A binder to this site on RNase H from Lactobacillales faces a mixed chemical problem: it must cover nonpolar loop side chains while accommodating the hydroxyl groups, histidines and polar backbone of the neighboring strands. The binder here is a 119-residue nanobody, and numbering is sequential along each chain, with no antibody scheme applied.

Target sequence: MIRLYVDASTKGNPGPCGVGIVILKDQEQLQISQPLVHNYTNHEAEFIALITGLNILLEHHWENEWVSIHSDSKIVVQSIEKQYTKKPEFQKLLKGALQQLQKFPLHSLTWIPEKQNQGADHLARQALQKRLKE

Starting nanobody: QVQLVESGGGLVQAGGSLRLSCAASGYTSSINSMGWYRQAPGKERELVAGIYLSSGTTYYADSVKGRFTISRDNAKNTVYLQMNSLKPEDTAVYYCAAFVKGPDPVLYWGQGTQVTVSS

Predicted complex (target, then binder):
Amino acid sequence: MIRLYVDASTKGNPGPCGVGIVILKDQEQLQISQPLVHNYTNHEAEFIALITGLNILLEHHWENEWVSIHSDSKIVVQSIEKQYTKKPEFQKLLKGALQQLQKFPLHSLTWIPEKQNQGADHLARQALQKRLKE
Amino acid sequence: QVQLVESGGGLVQAGGSLRLSCAASGYTSSINSMGWYRQAPGKERELVAGIYLSSGTTYYADSVKGRFTISRDNAKNTVYLQMNSLKPEDTAVYYCAAFVKGPDPVLYWGQGTQVTVSS
Repeated sequence: MIRLYVDASTKGNPGPCGVGIVILKDQEQLQISQPLVHNYTNHEAEFIALITGLNILLEHHWENEWVSIHSDSKIVVQSIEKQYTKKPEFQKLLKGALQQLQKFPLHSLTWIPEKQNQGADHLARQALQKRLKE
Repeated sequence: QVQLVESGGGLVQAGGSLRLSCAASGYTSSINSMGWYRQAPGKERELVAGIYLSSGTTYYADSVKGRFTISRDNAKNTVYLQMNSLKPEDTAVYYCAAFVKGPDPVLYWGQGTQVTVSS
């Protein structure tokens, strides 16, 4: 079983962004703090955090595990559960996330409170600070 | 809180068939998906097949596609693995697993049932 935690941090809305990702597999832990090149809204950045986390799992060839995915974004979780968003700005990102999720035959997506996502939040804030520096 | 009991393992000739069963008990309403892992001596556990209990959507490892079929009986809280065209490389201990999604996800394990395929 793999546990994937994703979060984003944004200064302004839209503004500079960073994504934070924690992956737990067996006794291993991967921590990713990734600044984003472009400016996004906070909700767009949360979709990008999810897509980034899924792509990292694919790079490790871990798509054939039970994957438990955790996000503190209600918009991301609800949009994926419904496979729909009425917001035009999220439709491309939702489509991209759904395409990547199809590559994970055994997965779940669970909303969690921010208090339970502190590891990914810290990495996202760290990534934002790197982005602001340059 | 979830208990899993496997049955149906045994010794079979290559090309033969076996059907494994896994009955779940306890807090079974929380189970999101069930499936089968196998472990050969000196090897890591590998996920063989899985099924979502609500939708019936299935997964199969490439090594078993077209030979193995996972199915469910939700009324009995039971999943089955029909194993056809068995090969010596299918020899392993087969473990039932049940996945409970949530903030603290859990993967429950059965005790395992031996499958031995002789040439």

All structures and binding effects are computed estimates that await experimental confirmation. In the starting model, target Trp66 is surrounded by binder Tyr37, Leu47, Ala97, Phe99 and Leu107 and hydrogen bonds to binder Ser33. Tyr52 and Tyr59 of the binder's CDR2 loop meet target Pro105, while CDR3 extends across the strands. Each candidate is compared with the incumbent, the best design so far.

For T28V+N32Q+S54G, predicted affinity is diminished versus the starting design, which remains the incumbent. In CDR1, Gln32 reaches target Ser108 and hydrogen bonds to the Leu109 backbone, whereas Asn32 has no stable partner. Binder positions 28 and 54 make no persistent contact before or after, so the contacts at the substituted sites do not explain the decline.

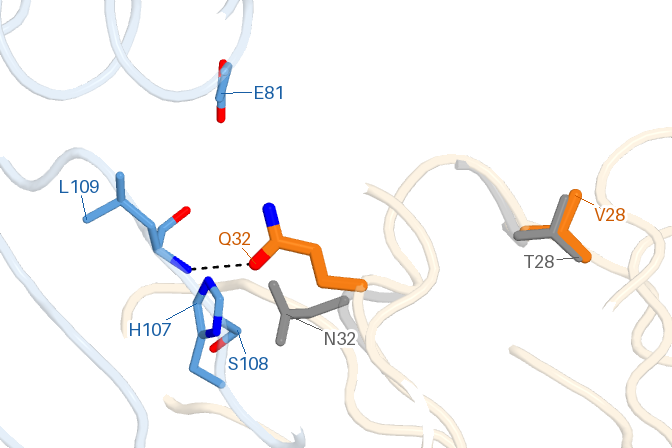
N32Q and T28V are shown with target Glu81, His107, Ser108 and Leu109, the old binder overlaid on the new pose, with old side chains gray, new ones orange and target residues blue. These views use one predicted model apiece and draw its polar contacts as dashes; the text goes by what most predictions agree on, which may be fewer bonds.

The T57N+T58A+F99M candidate is predicted to bind the target better. In CDR2, Asn57 gains a hydrogen bond to the backbone of target Gln102, and Ala58 grazes target Pro105; neither threonine has a lasting contact. In CDR3, Met99 keeps phenylalanine's target partners, Met1, Trp66, Ser68 and Ser108, and adds His107. The contributions cannot be separated, and all three substitutions are carried forward.

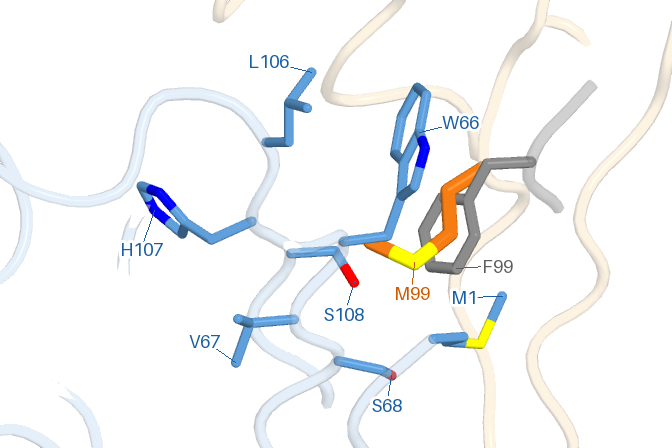
F99M is shown among target Met1, Trp66, Ser68, His107 and Ser108.

With M99N, the prediction is much weaker binding. Asparagine still touches target Trp66, but exchanges methionine's other packing for hydrogen bonds to target Ser68, Ser108 and the backbones of Val67 and Leu106. These bonds probably fail to repay the lost nonpolar contact and the cost of stripping water from an amide. Met99 stays.

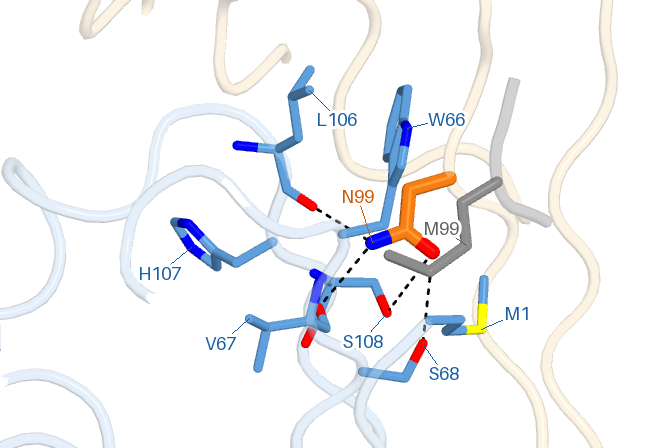
M99N is shown with target Trp66, Val67, Ser68, Leu106 and Ser108.

The computed outcome of M34Y is a less stable complex. Met34 in CDR1 lightly touches target Trp66 and Leu106, and tyrosine brushes only the latter. Neighboring binder residues Asn32 and Ser33 lose their packing on the target, suggesting that the ring displaces the loop. The incumbent stands.

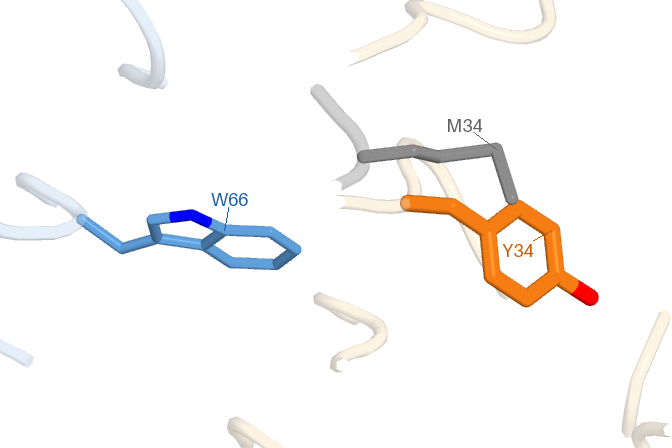
M34Y is shown beside target Trp66.

Relative to the incumbent, S33T is predicted to strongly disfavor complex formation. Threonine keeps serine's contact with target Leu106 and adds Trp66, but binder Met99 loses target Met1 and Ser68. The extra methyl group may crowd a closely fitted region, and serine is retained.

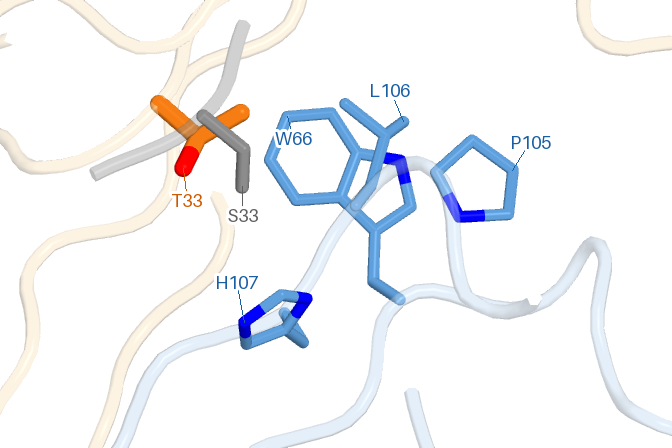
S33T is shown with target Trp66, Pro105, Leu106 and His107.

For N32E, modelled affinity falls below the incumbent's. Asparagine rests against target Ser108, whereas glutamate only skims His107 and Ser108. A carboxylate is costly to desolvate without a good partner, which may account for the loss. The substitution is dropped.

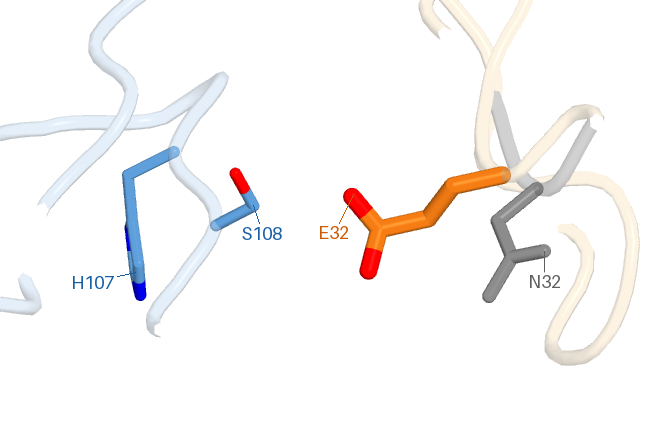
N32E is shown near target His107 and Ser108, with the old binder overlaid on the new pose.

The S33Y+K101A+G102A candidate is expected to bind far worse. In the incumbent, Ser33 contacts target Leu106, Lys101 in CDR3 forms a salt bridge with target Glu81, and the adjacent Gly102 backbone hydrogen bonds to target His70 and Thr110. The candidate cannot be placed reliably on the target, so the cause is unresolved, and it is set aside.

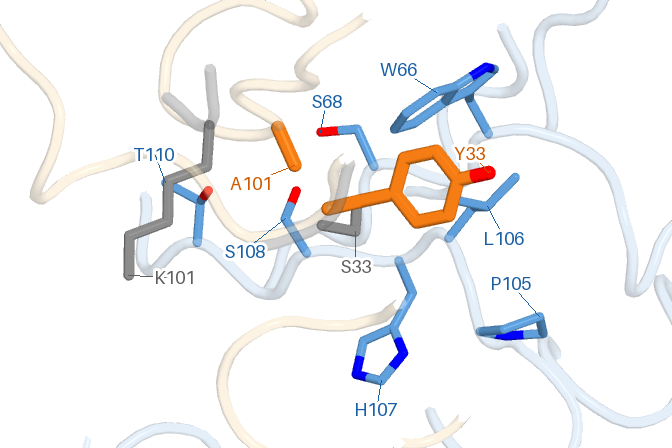
S33Y and K101A are laid onto the earlier pose near target Trp66, Leu106, Ser108 and Thr110.

With G50A+I51M+P103Q, the model indicates weaker binding. In CDR2, Ala50 firms up glycine's marginal contact with target Leu106, while Met51 loses isoleucine's light touch on that target loop. In CDR3, Gln103 preserves proline's contact with target Ile112 and adds a hydrogen bond to Gln116. Losses elsewhere, including the bond from binder Tyr37 to target Trp66, may outweigh these gains. None of the three is kept.

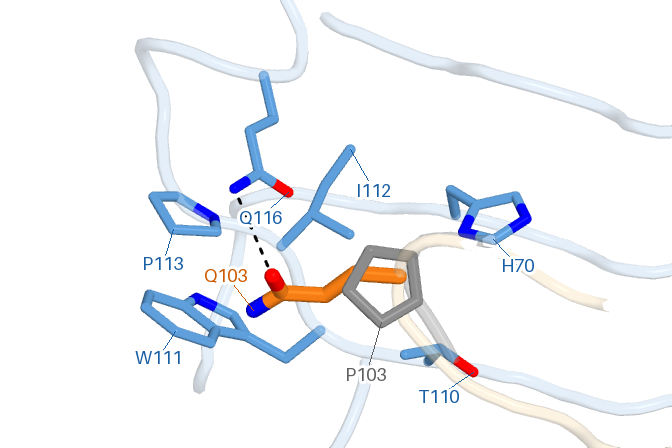
P103Q is shown with target His70, Thr110, Ile112 and Gln116.

The predicted outcome of Y59T+K101T+G102Q is a greatly destabilized complex. The substitutions remove the aromatic ring that covers target Asn64 and Pro105, the charge that pairs with target Glu81, and the glycine that approaches target His70 and Thr110. No dependable binding geometry emerges, so the new contacts are unknown and no single change can be blamed. The incumbent is unchanged.

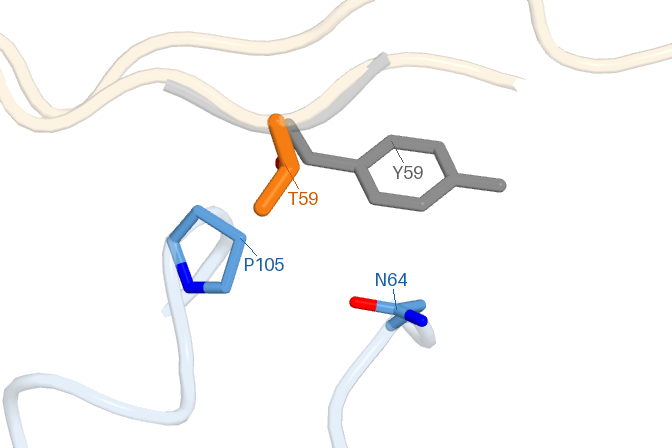
Y59T is laid onto the earlier pose beside target Asn64 and Pro105.

Relative to the incumbent, L107K is computed to disfavor complex formation. Both side chains lie against target Trp66 from CDR3, but lysine brings a charge to a largely nonpolar cluster, and its slender chain may cover the indole less well than branched leucine. Binder Leu107 remains.

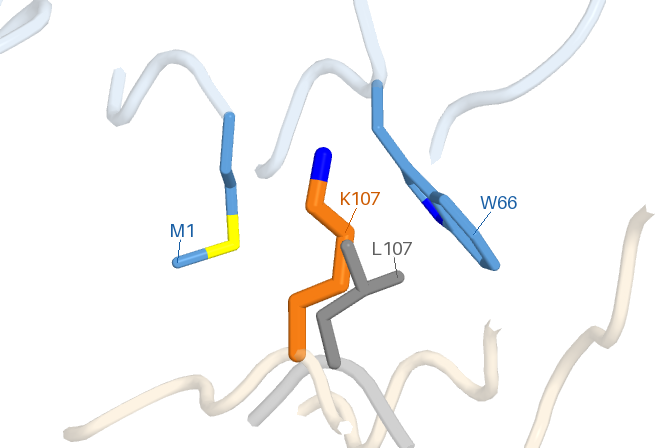
L107K is shown with target Met1 and Trp66.

For G50W+Y52I+G102N, predicted affinity is sharply diminished. In the incumbent, Gly50 lies at the edge of target Leu106, Tyr52 both packs against and hydrogen bonds to target Pro105 and His107, and Gly102 meets the strands through its backbone. The new residues have no trustworthy placement. Tryptophan or asparagine may not fit where glycine does, and isolated effects of losing the tyrosine ring cannot be judged. All three substitutions are discarded.

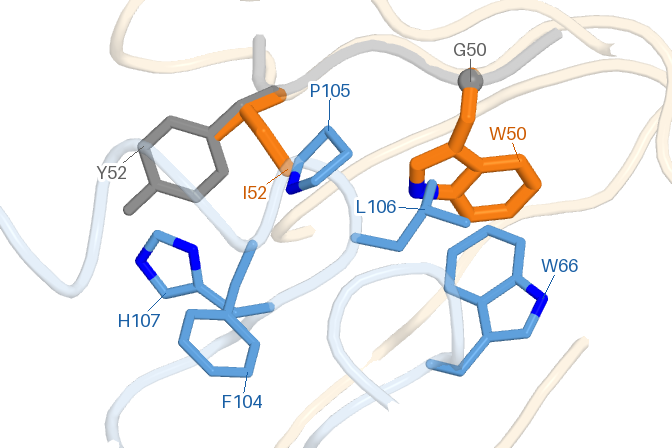
Y52I and G50W are laid onto the earlier pose near target Trp66, Pro105, Leu106 and His107.

The N32Q candidate is expected to bind the target better. Glutamine preserves asparagine's contact with target Ser108 and adds a hydrogen bond to the backbone of target Leu109. One more methylene apparently gives the amide enough reach. Glutamate is equally long but lacks the neutral amide and its hydrogen bond donor, which may explain their opposite results. Gln32 joins the incumbent, and its benefit alone suggests that the first candidate's decline involves T28V or S54G.

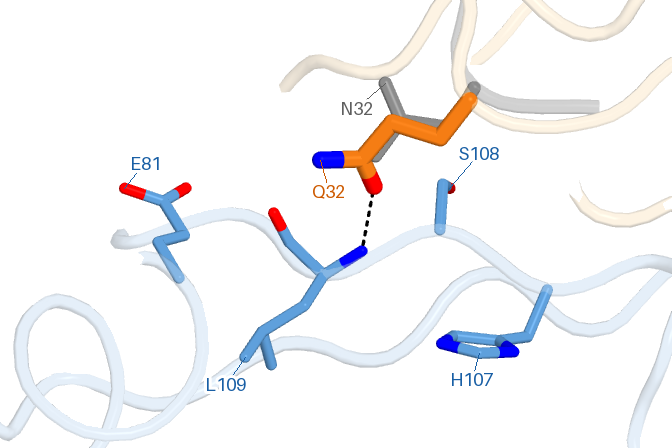
N32Q is shown with target Glu81, His107, Ser108 and Leu109.

With T28V+S54G+M99F, modelled binding is far weaker. Binder positions 28 in CDR1 and 54 in CDR2 again have no lasting contact in either form. Phe99 retains all of methionine's partners and adds target Val67, while binder Tyr52 loses a hydrogen bond to target His107. These small changes do not readily explain so large a decline. The incumbent stands.

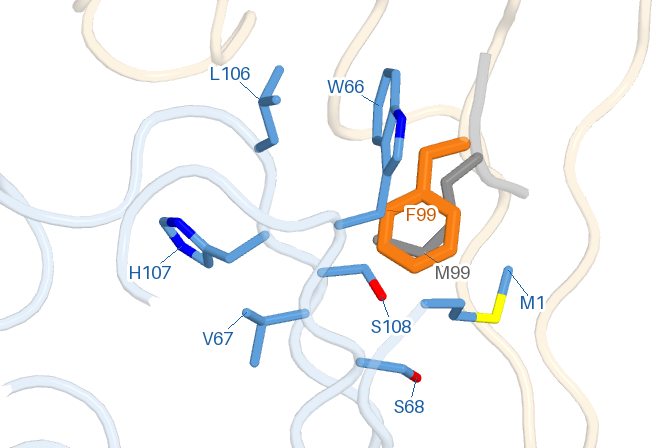
M99F is shown among target Met1, Trp66, Val67, Ser68, His107 and Ser108.

The computed outcome of S33F+Y59L+A98M is a much less stable complex. The incumbent's Ser33 touches target Leu106 and bonds to the His107 backbone, its Tyr59 covers target Asn64 and Pro105, and its Ala98 in CDR3 grazes target Trp66. The candidate's orientation is too uncertain to assign contacts. Crowding at binder position 33 would agree with the threonine and tyrosine results, but is not isolated here. Nothing is carried forward.

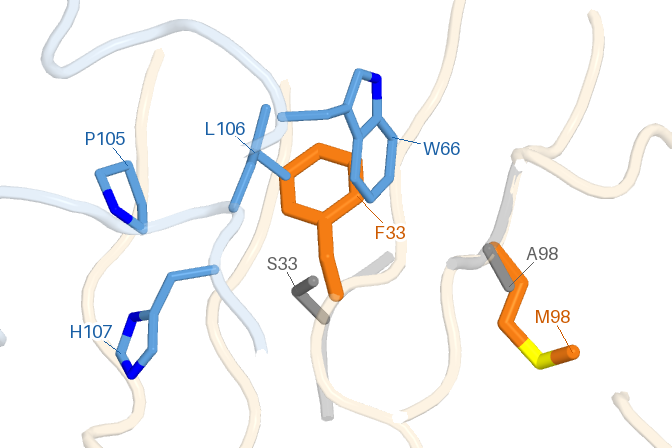
S33F and A98M are laid onto the earlier pose near target Trp66, Pro105, Leu106 and His107.

Relative to the incumbent, T28V+M99F+K101P is predicted to favor complex formation. Val28, like threonine, has no steady partner. Phe99 keeps target Met1, Trp66, Ser68 and Ser108 but loses His107, and Pro101 gives up lysine's salt bridge to target Glu81, only brushing Ser108. Binder Gln32 shifts its hydrogen bond to the backbone of target His107, and binder Ser33 bonds to target Trp66. Because T28V and M99F fare far worse alongside S54G, the contrast points to gaining Pro101, keeping Ser54, or both. Proline may stiffen CDR3 in a suitable shape, whereas glycine may loosen CDR2. All three substitutions are kept.

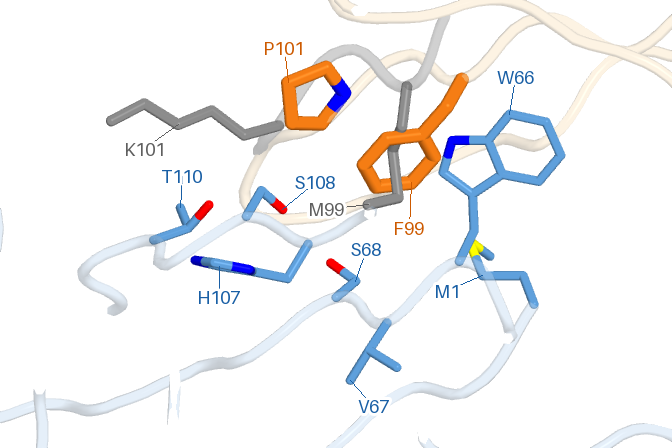
M99F and K101P are shown with target Met1, Trp66, Ser68, Ser108 and Thr110.

For Y52F+Y59L+G102S, predicted affinity falls far below the incumbent's. Both binder tyrosines cover target Pro105 and Leu106; Tyr52 also bonds to the backbones of target Pro105 and His107, and Tyr59 to target Asn64. Binder Gly102 skims target Ser68, His70 and Thr110. Removing both tyrosine hydroxyls and enlarging the glycine could each contribute, but no reliable arrangement is available to distinguish them. The candidate is dropped.

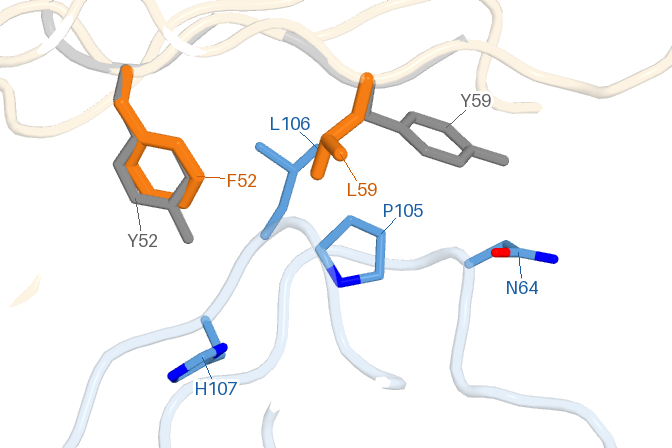
Y52F and Y59L are laid onto the earlier pose near target Asn64, Pro105, Leu106 and His107.

The best design overall is T28V+N32Q+T57N+T58A+K101P, with binder position 99 returned to phenylalanine. It is predicted to bind far better than the starting nanobody, and its interface is modelled with confidence.

Final nanobody: QVQLVESGGGLVQAGGSLRLSCAASGYVSSIQSMGWYRQAPGKERELVAGIYLSSGNAYYADSVKGRFTISRDNAKNTVYLQMNSLKPEDTAVYYCAAFVPGPDPVLYWGQGTQVTVSS

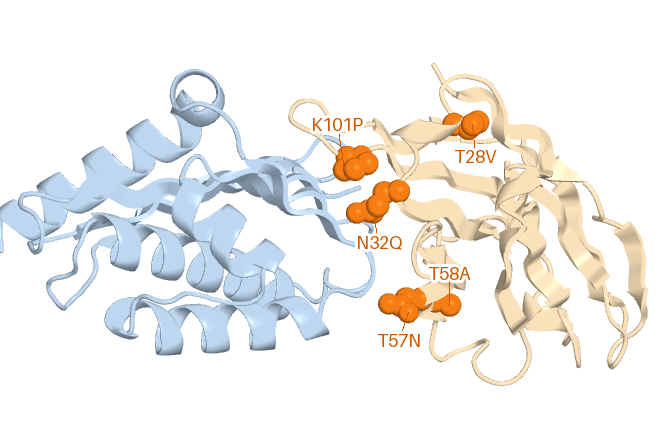
The whole final complex is shown with the target in pale blue, the binder in pale orange and the side chains that differ from the start as orange spheres.

The predictions favor a binder that surrounds target Trp66 with aromatic and nonpolar side chains, here Tyr37, Leu47, Ala97, Leu107 and phenylalanine or methionine at position 99. They also favor retaining binder Tyr52 and Tyr59, which combine packing with hydrogen bonds around target Pro105, and binder Pro103 and Pro105 over the strands, although none of these is tested alone. Binder position 32 is best served by a long, neutral amide that reaches the target backbone, and position 33 by a small serine. Asn57, Ala58 and Pro101 of the binder are supported only as parts of combinations.

The predictions disfavor asparagine at binder position 99, charge at 32 or 107, and added bulk at 33 or 34. Binder Ser54 and Gly102 appear best left in place: every candidate that replaces either is predicted to bind worse, and those lacking Gly102 lose a reliable pose, though always alongside other substitutions. Additional hydrogen bonds appear useful at this site only when the close nonpolar fit around target Trp66 is preserved.